Engineer: The target is FlgF, a flagellar basal-body rod protein from a Deltaproteobacteria bacterium, and the binder is a nanobody.

Target sequence: MKTEFASGIVTAALAIEKKMRIIADNVANINTPGYKKEIAVFSSRPFAQATLLVEMKGELDLRQGPLQSTGNPFDMAIGSEGFFVLQGPEGIRYTRKGSFRLDPEGYLVTADGHYVMGRNGRIMVEGKAFVVDEQGDVLVDGEPVDTLRIVSFPKGASLLREGHGLFRYEGDEGLIEEVEAPMVKQGFLEGSNVEGVEEMVELIETSRLFEAYQKVLQTMDEMADEAIRTIARI

Starting nanobody: EVQLVESGGGLVQPGGSLRLSCAASGFTFSNFAMSWVRQAPGKGLEWIGRIEIGGDTKYNPSLQSLVTISRDNSKNTLYLQMNSLRAEDTATYYCARNRLLSDEMDYWGQGTTVTVSS

In silico complex, binder last:
């Protein structure tokens, strides 16, 4: 076997292994509010003469998950594209998980204490009646307080998943856009966009493919060992 | 590319008023807080104030009674209204874009010069 052909098989096997990790992570988060599944995207590039290297990367599937009524006035979902803007100790973060609460000072925060940002900064809720309308306008006791900041990213944007439903954006801040019609639904949470049965089928099929590549690599290794022993007899 | 272009500077008499404009392009203007900063001849930079994307403003306490910052997101334009101008207000006036959720200013205009003189 040529070294270039073996390298092509190894890179394909590594890409399939990474795909299995992506699918497993999706399955593990089927019940995680606001979770956006990762999709394996494969590509190939020339390597040496007629050999192609297979590469795989994960891309986020940003399609909306199902909305689930919770009846909690501090739960909300974005009915359009877009993300809530959060301020945390390590900087700006983004989320689709609209599970919020009040901190001891009355600011709207996530469970982890990240501030939910409005168009004028952190949102203070001083009052009993907390209402958020479909445009994201926040009213407390009937008085306007602020508007939720809901943003979208350019196509192909680098969104890095950070756990707990958080994303980080590392692109040009000037390309981020306000979402004008976010269709916010107070009293709802967005569920995961993972389709459990389909994801499990994908895992099984990917596992079979990985095993096939491992068998090819094992066979190639055995053939190389036999060639070495044959040459050494001379 | 990000561009900020100030205009409206010039010569004005003491006690007069002036409105400066800053035309923004190359970014989504409505998503950024914006600041005004000035530099008198031979002096350091002096922060004037900022305006949030929702319209709330914060000013340098020493200038608060003399200035008003506004914005028109439909025209991608930032404004600085100055009243009761004095000779000490002679300076080059800059608009600047604030980084998202930060006091840091990442892009600056070339400035427009205001001279207050009789």
């Amino acid at each position: 076997m040529k070294t270039e052909f073996a390298s092509g098989i190894v890179t394909a096997a590594l890409a399939i292994e990474k795909k299995m990790r992506i699918i497993a992570d999706n399955v593990a988060n089927i019940n995680t509010p606001g979770y956006k599944k990762e999709i394996a995207v494969f590509s190939s590039r020339p390597f040496a003469q007629a050999t192609l290297l297979v590469e795989m990367k994960g891309e986020l599937d940003l399609r909306q998950g199902p909305l689930q009524s919770t009846g909690n006035p501090f739960d909300m979902a974005i009915g359009s594209e877009g993300f809530f803007v959060l301020q945390g100790p390590e900087g700006i973060r983004y989320t689709r998980k609209g599970s919020f609460r009040l901190d001891p000072e009355g600011y709207l925060v996530t469970a982890d204490g990240h501030y939910v940002m409005g168009r004028n900064g952190r949102i203070m809720v001083e009052g009993k009646a907390f209402v958020v309308d479909e445009q994201g306008d926040v009213l407390v006791d009937g008085e306007p307080v602020d508007t939720l900041r809901i943003v979208s990213f350019p196509k192909g944007a680098s969104l890095l998943r950070e756990g707990h439903g958080l994303f980080r954006y590392e692109g040009d801040e000037g390309l981020i856009e306000e979402v004008e019609a976010p269709m916010v639904k107070q009293g709802f949470l967005e569920g995961s966009n993972v389709e459990g049965v389909e994801e499990m089928v994908e895992l099984i099929e990917t596992s079979r493919l990985f095993e096939a590549y491992q068998k090819v690599l094992q066979t190639m290794d055995e053939m190389a060992d036999e060639a070495i022993r044959t040459i050494a007899r001379i | 590319e990000v561009q900020l272009v100030e205009s409206g500077g010039g010569l004005v008499q003491p006690g007069g008023s002036l409105r400066l404009s800053c035309a923004a392009s190359g970014f989504t203007f409505s998503n950024f807080a914006m600041s005004w900063v000035r530099q008198a001849p031979g002096k350091g930079l002096e922060w004037i104030g900022r305006i949030e994307i929702g319209g709330d403003t914060k000013y340098n306490p020493s200038l608060q009674s003399l200035v008003t910052i506004s914005r028109d997101n439909s025209k991608n334009t930032l404004y600085l209204q100055m009243n009761s101008l004095r000779a000490e207000d002679t300076a080059t006036y800059y608009c600047a874009r604030n980084r998202l959720l930060s006091d840091e200013m990442d892009y600056w205009g070339q400035g427009t010069t205001v001279t207050v003189s009789s």

Where is the site?

Analyst: It spans target strands bearing I92, M117 and R149, a loop at R119 and N120, and a helical stretch at E173 and G174. Structures and outcomes alike are computed predictions, with no binding measurements behind them. Numbering runs sequentially along each chain, without an antibody scheme. Each design is compared with the parent sequence, the best one so far.

Engineer: Does binding survive the nanobody mutation R97N intact?

Analyst: No, it is predicted to weaken sharply. R97 in CDR3 only grazes target G174, yet asparagine leaves no reliable pose. So slight a contact hardly explains the loss; the arginine may support the loop's shape.

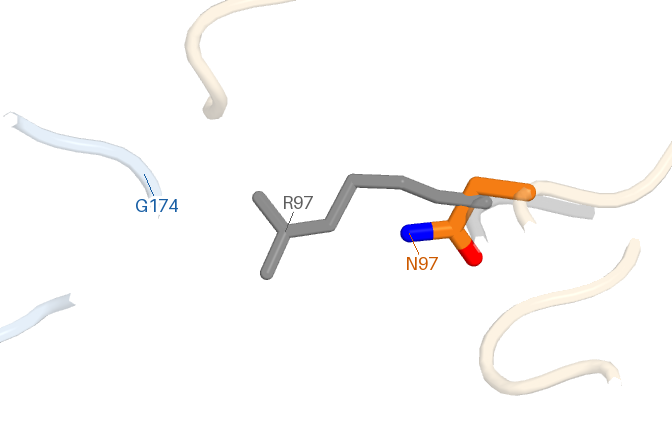
R97N near target G174, with the old side chain gray, the new one orange and target residues blue. Each close-up shows one of several predicted models, with close polar atoms joined by dashes; the discussion ignores those that don't recur across predictions.

Engineer: Would S30E make the binder better?

Analyst: Probably not; it looks worse. S30 in CDR1 brushes target R119. Glutamate could in principle pair with that arginine, but the modelled complex becomes uncertain.

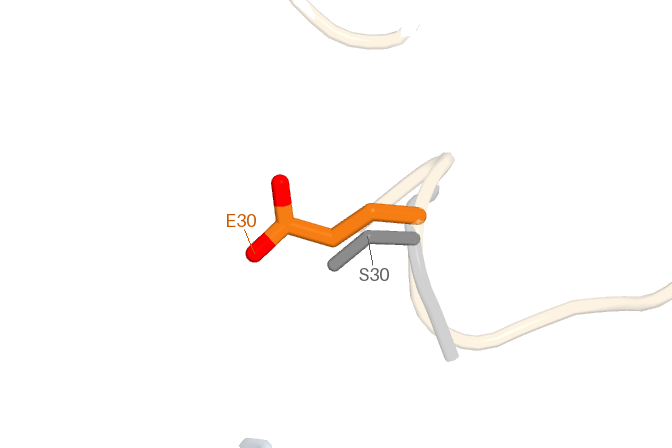
S30E, with no target residue near enough to draw.

Engineer: How does D56H affect affinity?

Analyst: It has no discernible predicted effect. Either residue at this CDR2 position rests against target N120 and hydrogen-bonds to it through the binder's backbone, which may explain the tolerance. D56 stays.

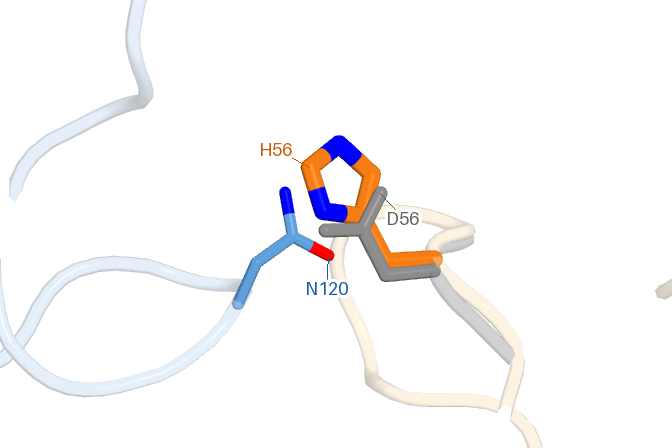
D56H beside target N120.

Engineer: Does R97A give better affinity than the parent sequence?

Analyst: No, far poorer predicted affinity. Where arginine lightly touches target G174, alanine gives no dependable placement. Both a polar and a small nonpolar replacement fare badly, consistent with a structural role for R97.

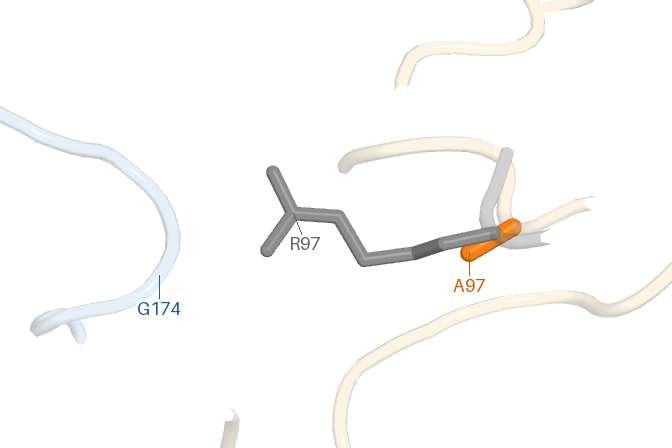
R97A near target G174.

Engineer: Is the binder improved by G55L?

Analyst: It appears so, and L55 joins the parent sequence. Like glycine, leucine here in CDR2 hydrogen-bonds through its backbone to target N120. The side chain adds no evident contact, so the gain is unexplained.

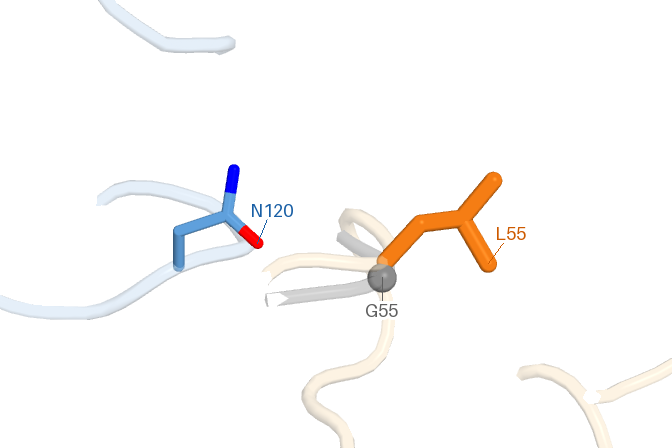
G55L beside target N120.

Engineer: Is T28K an upgrade?

Analyst: More of a sidegrade, by prediction. T28 in CDR1 has no consistent partner, while lysine forms a salt bridge with target E177. Such a pairing at the rim may barely repay the cost of displacing water. T28 stays.

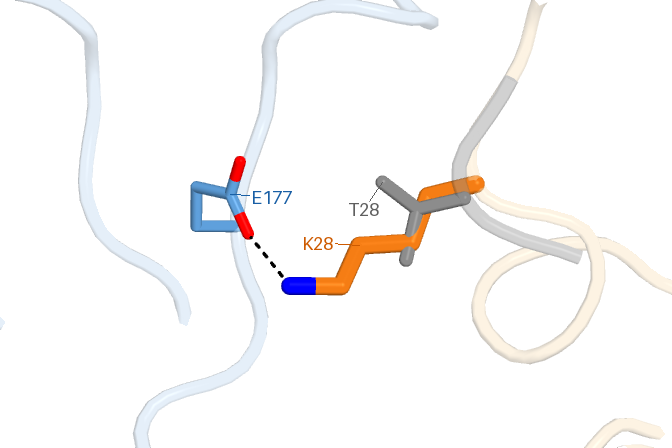
T28K with target E177.

Engineer: Does binding hold up under L101Y?

Analyst: Yes, and it is predicted to improve. L101 in CDR3 lies against target V85, I92 and M117. Tyrosine keeps that hydrophobic patch and reaches target G121 and R149. Its hydroxyl hydrogen-bonds to the backbone of target G118, and its own backbone to target Q87. A ring with a polar tip seems well suited to a greasy surface with a polar edge. Y101 is carried forward.

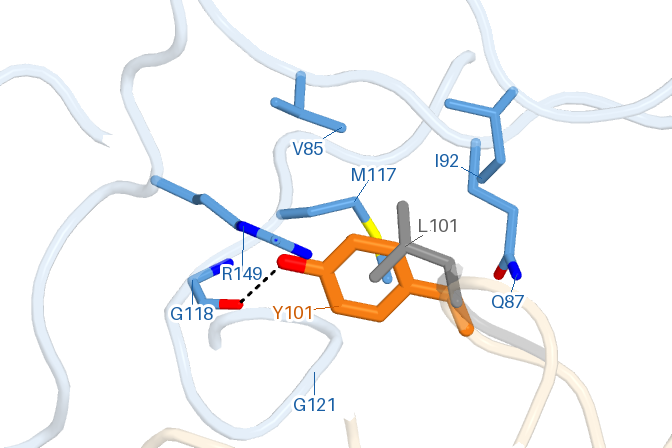
L101Y among target V85, Q87, I92, M117, G118, G121 and R149.

Engineer: Would E52F make a better binder?

Analyst: Probably not; it looks much worse. Glutamate and phenylalanine at this CDR2 position both lean on target N120, so the contacts do not reveal why.

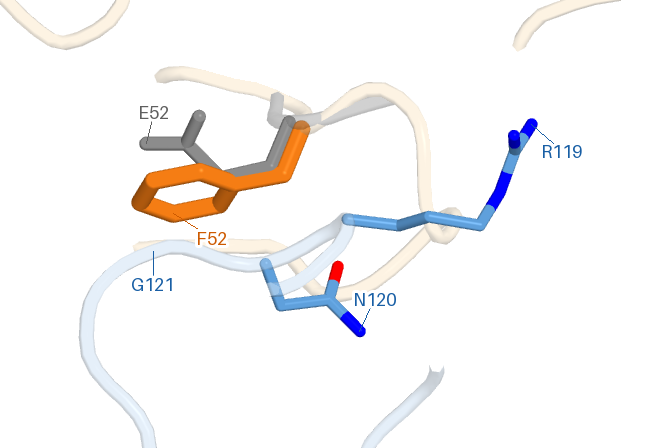
E52F near target R119, N120 and G121.

Engineer: What does I53S do to affinity?

Analyst: Predicted affinity falls steeply. I53 in CDR2 nestles against target R119 and R149, with its backbone hydrogen-bonded to the former. Serine yields no trustworthy pose, perhaps because it is too small and polar to cover the arginines' hydrocarbon stems.

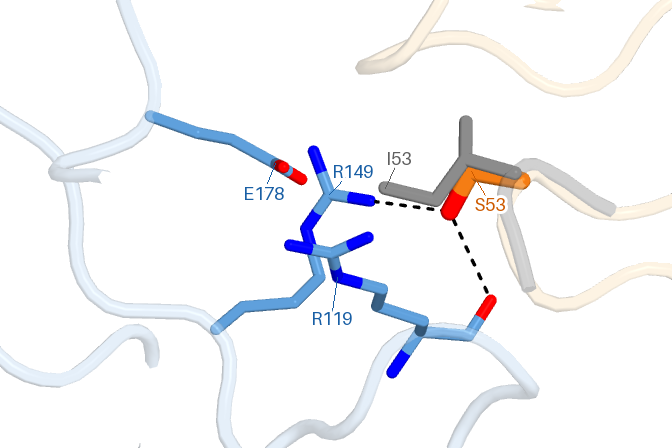
I53S with target R119, R149 and E178.

Engineer: Does E52N beat the parent sequence on affinity?

Analyst: No, the computed affinity is far poorer. Asparagine still meets target N120, as glutamate does. Since phenylalanine also does badly, the negative charge or exact shape of E52 may matter in a way the contacts do not show.

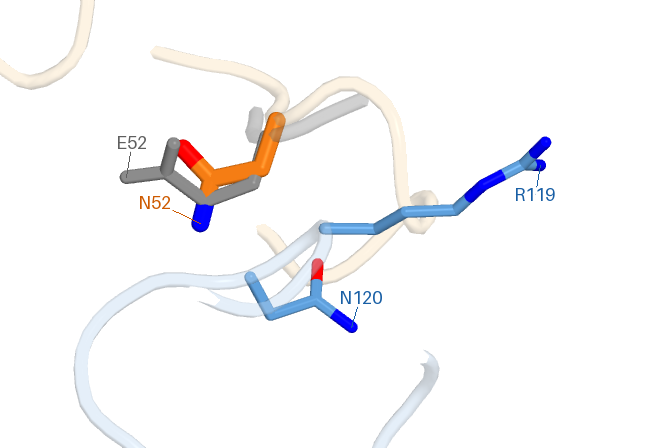
E52N near target R119 and N120.

Engineer: Is the binder improved by Y101E?

Analyst: It appears not; predicted binding worsens greatly, with no clear pose. Glutamate gives up the ring that covers target V85, I92 and M117, and burying a charge there would probably be costly.

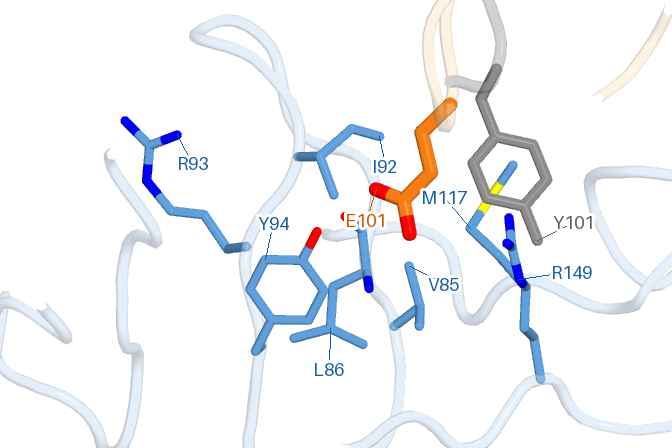
Y101E laid onto the earlier design's pose, with target residues including V85, I92, M117 and R149.

Engineer: Is L100K an upgrade?

Analyst: No, a large predicted downgrade. L100 in CDR3 sits against target E173 and hydrogen-bonds to it through the binder's backbone. Lysine might seem a match for that acid, but no convincing complex emerges. Repulsion from nearby target R149 is one possible cause.

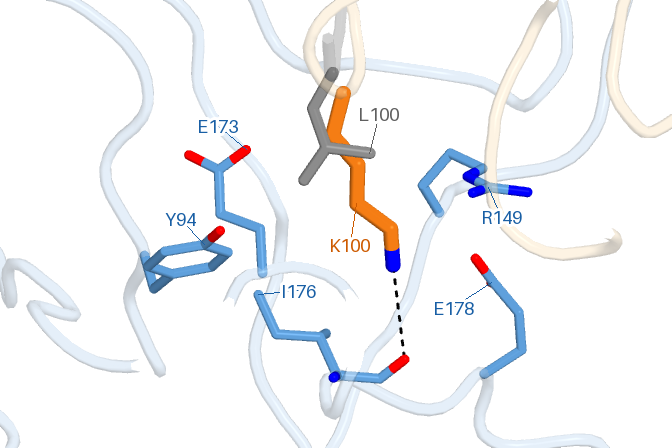
L100K among target Y94, R149, E173, I176 and E178.

Engineer: Does binding survive T28L intact?

Analyst: No, it is expected to weaken. T28 now skims target G174 and E177, and leucine adds only a glancing touch on target I176. Meanwhile, binder L100 loses its backbone hydrogen bond to target E173, which may outweigh that addition.

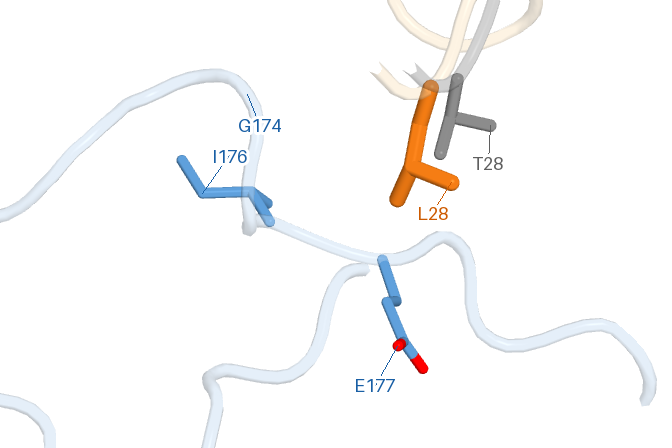
T28L near target G174, I176 and E177.

Engineer: Would S30D make the binder better?

Analyst: Probably not; it looks far worse. Like serine, aspartate scarcely reaches target R119, and no salt bridge forms. Binder T28 gains a hydrogen bond to the backbone of target G174, while binder L100 loses its bond to target E173. Together with S30E, this suggests that acids suit the position poorly.

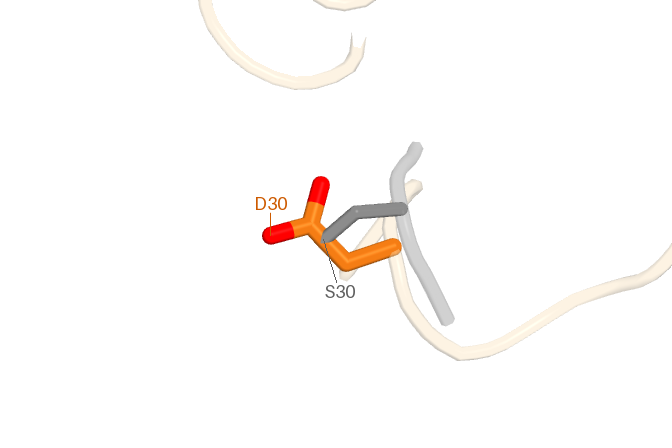
S30D, with no target residue close enough to show.

Engineer: Evaluate the effect of L100W on affinity.

Analyst: Predicted affinity increases, and W100 enters the parent sequence. Tryptophan retains leucine's packing and backbone hydrogen bond with target E173, and spreads onto target R149, V151 and I176. Elsewhere, binder N31 settles against target E178, binder R99 loses its salt bridge to target E173, and binder Y101 leaves target V85. The broad ring plausibly buries enough surface to outweigh those losses.

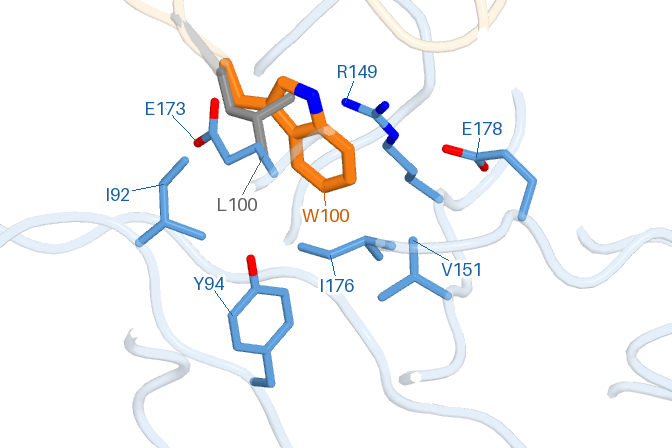
L100W with target residues including R149, V151, E173 and I176.

Engineer: Does F32L give better affinity than the parent sequence?

Analyst: No, poorer modelled affinity. F32 in CDR1 covers target E173 and G174, whereas leucine covers only the former. Binder F27 and T28 pick up packing and hydrogen bonds, respectively, with target G174, but apparently cannot replace a flat ring against the helix.

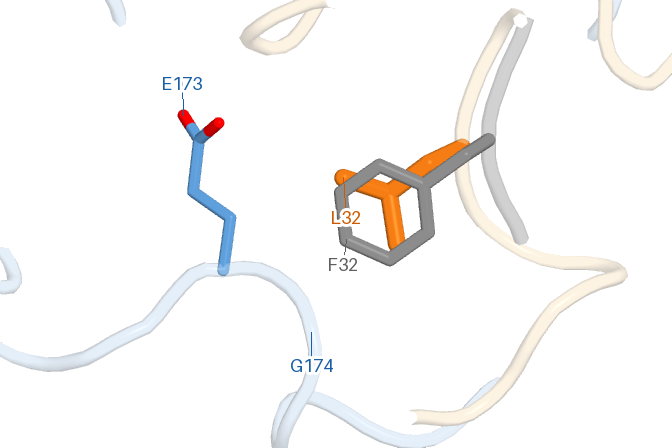
F32L beside target E173 and G174.

Engineer: Is the binder improved by Y101V?

Analyst: It appears not; computed binding is much worse. Valine contacts target V85, I92 and M117, but lacks tyrosine's reach to target G121 and its hydrogen bonds with target Q87, G118 and R149. Binder N31 and F32 also lose packing, and new hydrogen bonds from binder I53 and W100 do not compensate. Hydrophobicity alone seems insufficient here.

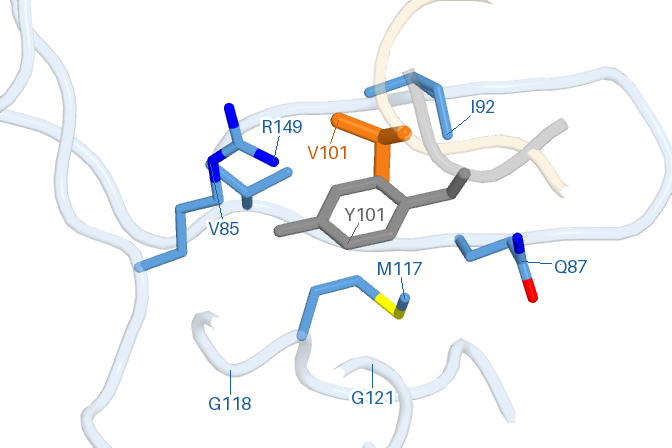
Y101V among target V85, Q87, I92, M117, G118, G121 and R149.

Engineer: Which design is best overall?

Analyst: The one carrying G55L, L100W and L101Y. It is predicted to be far better than the starting nanobody, with a confidently modelled interface.

Final sequence: EVQLVESGGGLVQPGGSLRLSCAASGFTFSNFAMSWVRQAPGKGLEWIGRIEIGLDTKYNPSLQSLVTISRDNSKNTLYLQMNSLRAEDTATYYCARNRWYSDEMDYWGQGTTVTVSS

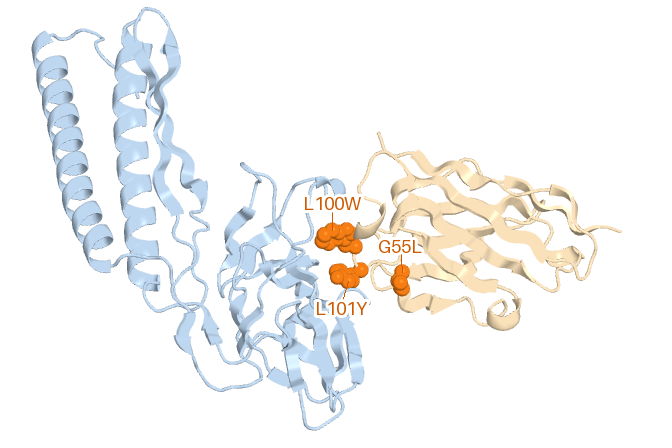
The final complex, with the target pale blue, the binder pale orange and side chains that differ from the start as orange spheres.

Engineer: What does this target want from a binder?

Analyst: The predictions favor large aromatics in CDR3: tryptophan at 100 to span target R149, V151, E173 and I176, and tyrosine at 101 to cover target I92 and M117 while hydrogen-bonding nearby. In CDR1, they favor the F32 ring against the target helix. In CDR2, they favor hydrophobic I53 against the target arginines, glutamate at 52 and leucine over glycine at 55, with the backbone of binder residues 53 to 56 holding target R119 and N120.

They also favor keeping binder R97, despite its minimal contact. The binder changes to avoid are acids at 30, leucine at 28 or 32, phenylalanine or asparagine at 52, serine at 53, lysine at 100, and glutamate or valine at 101. Broader aromatic packing looks more rewarding on this surface than added charge.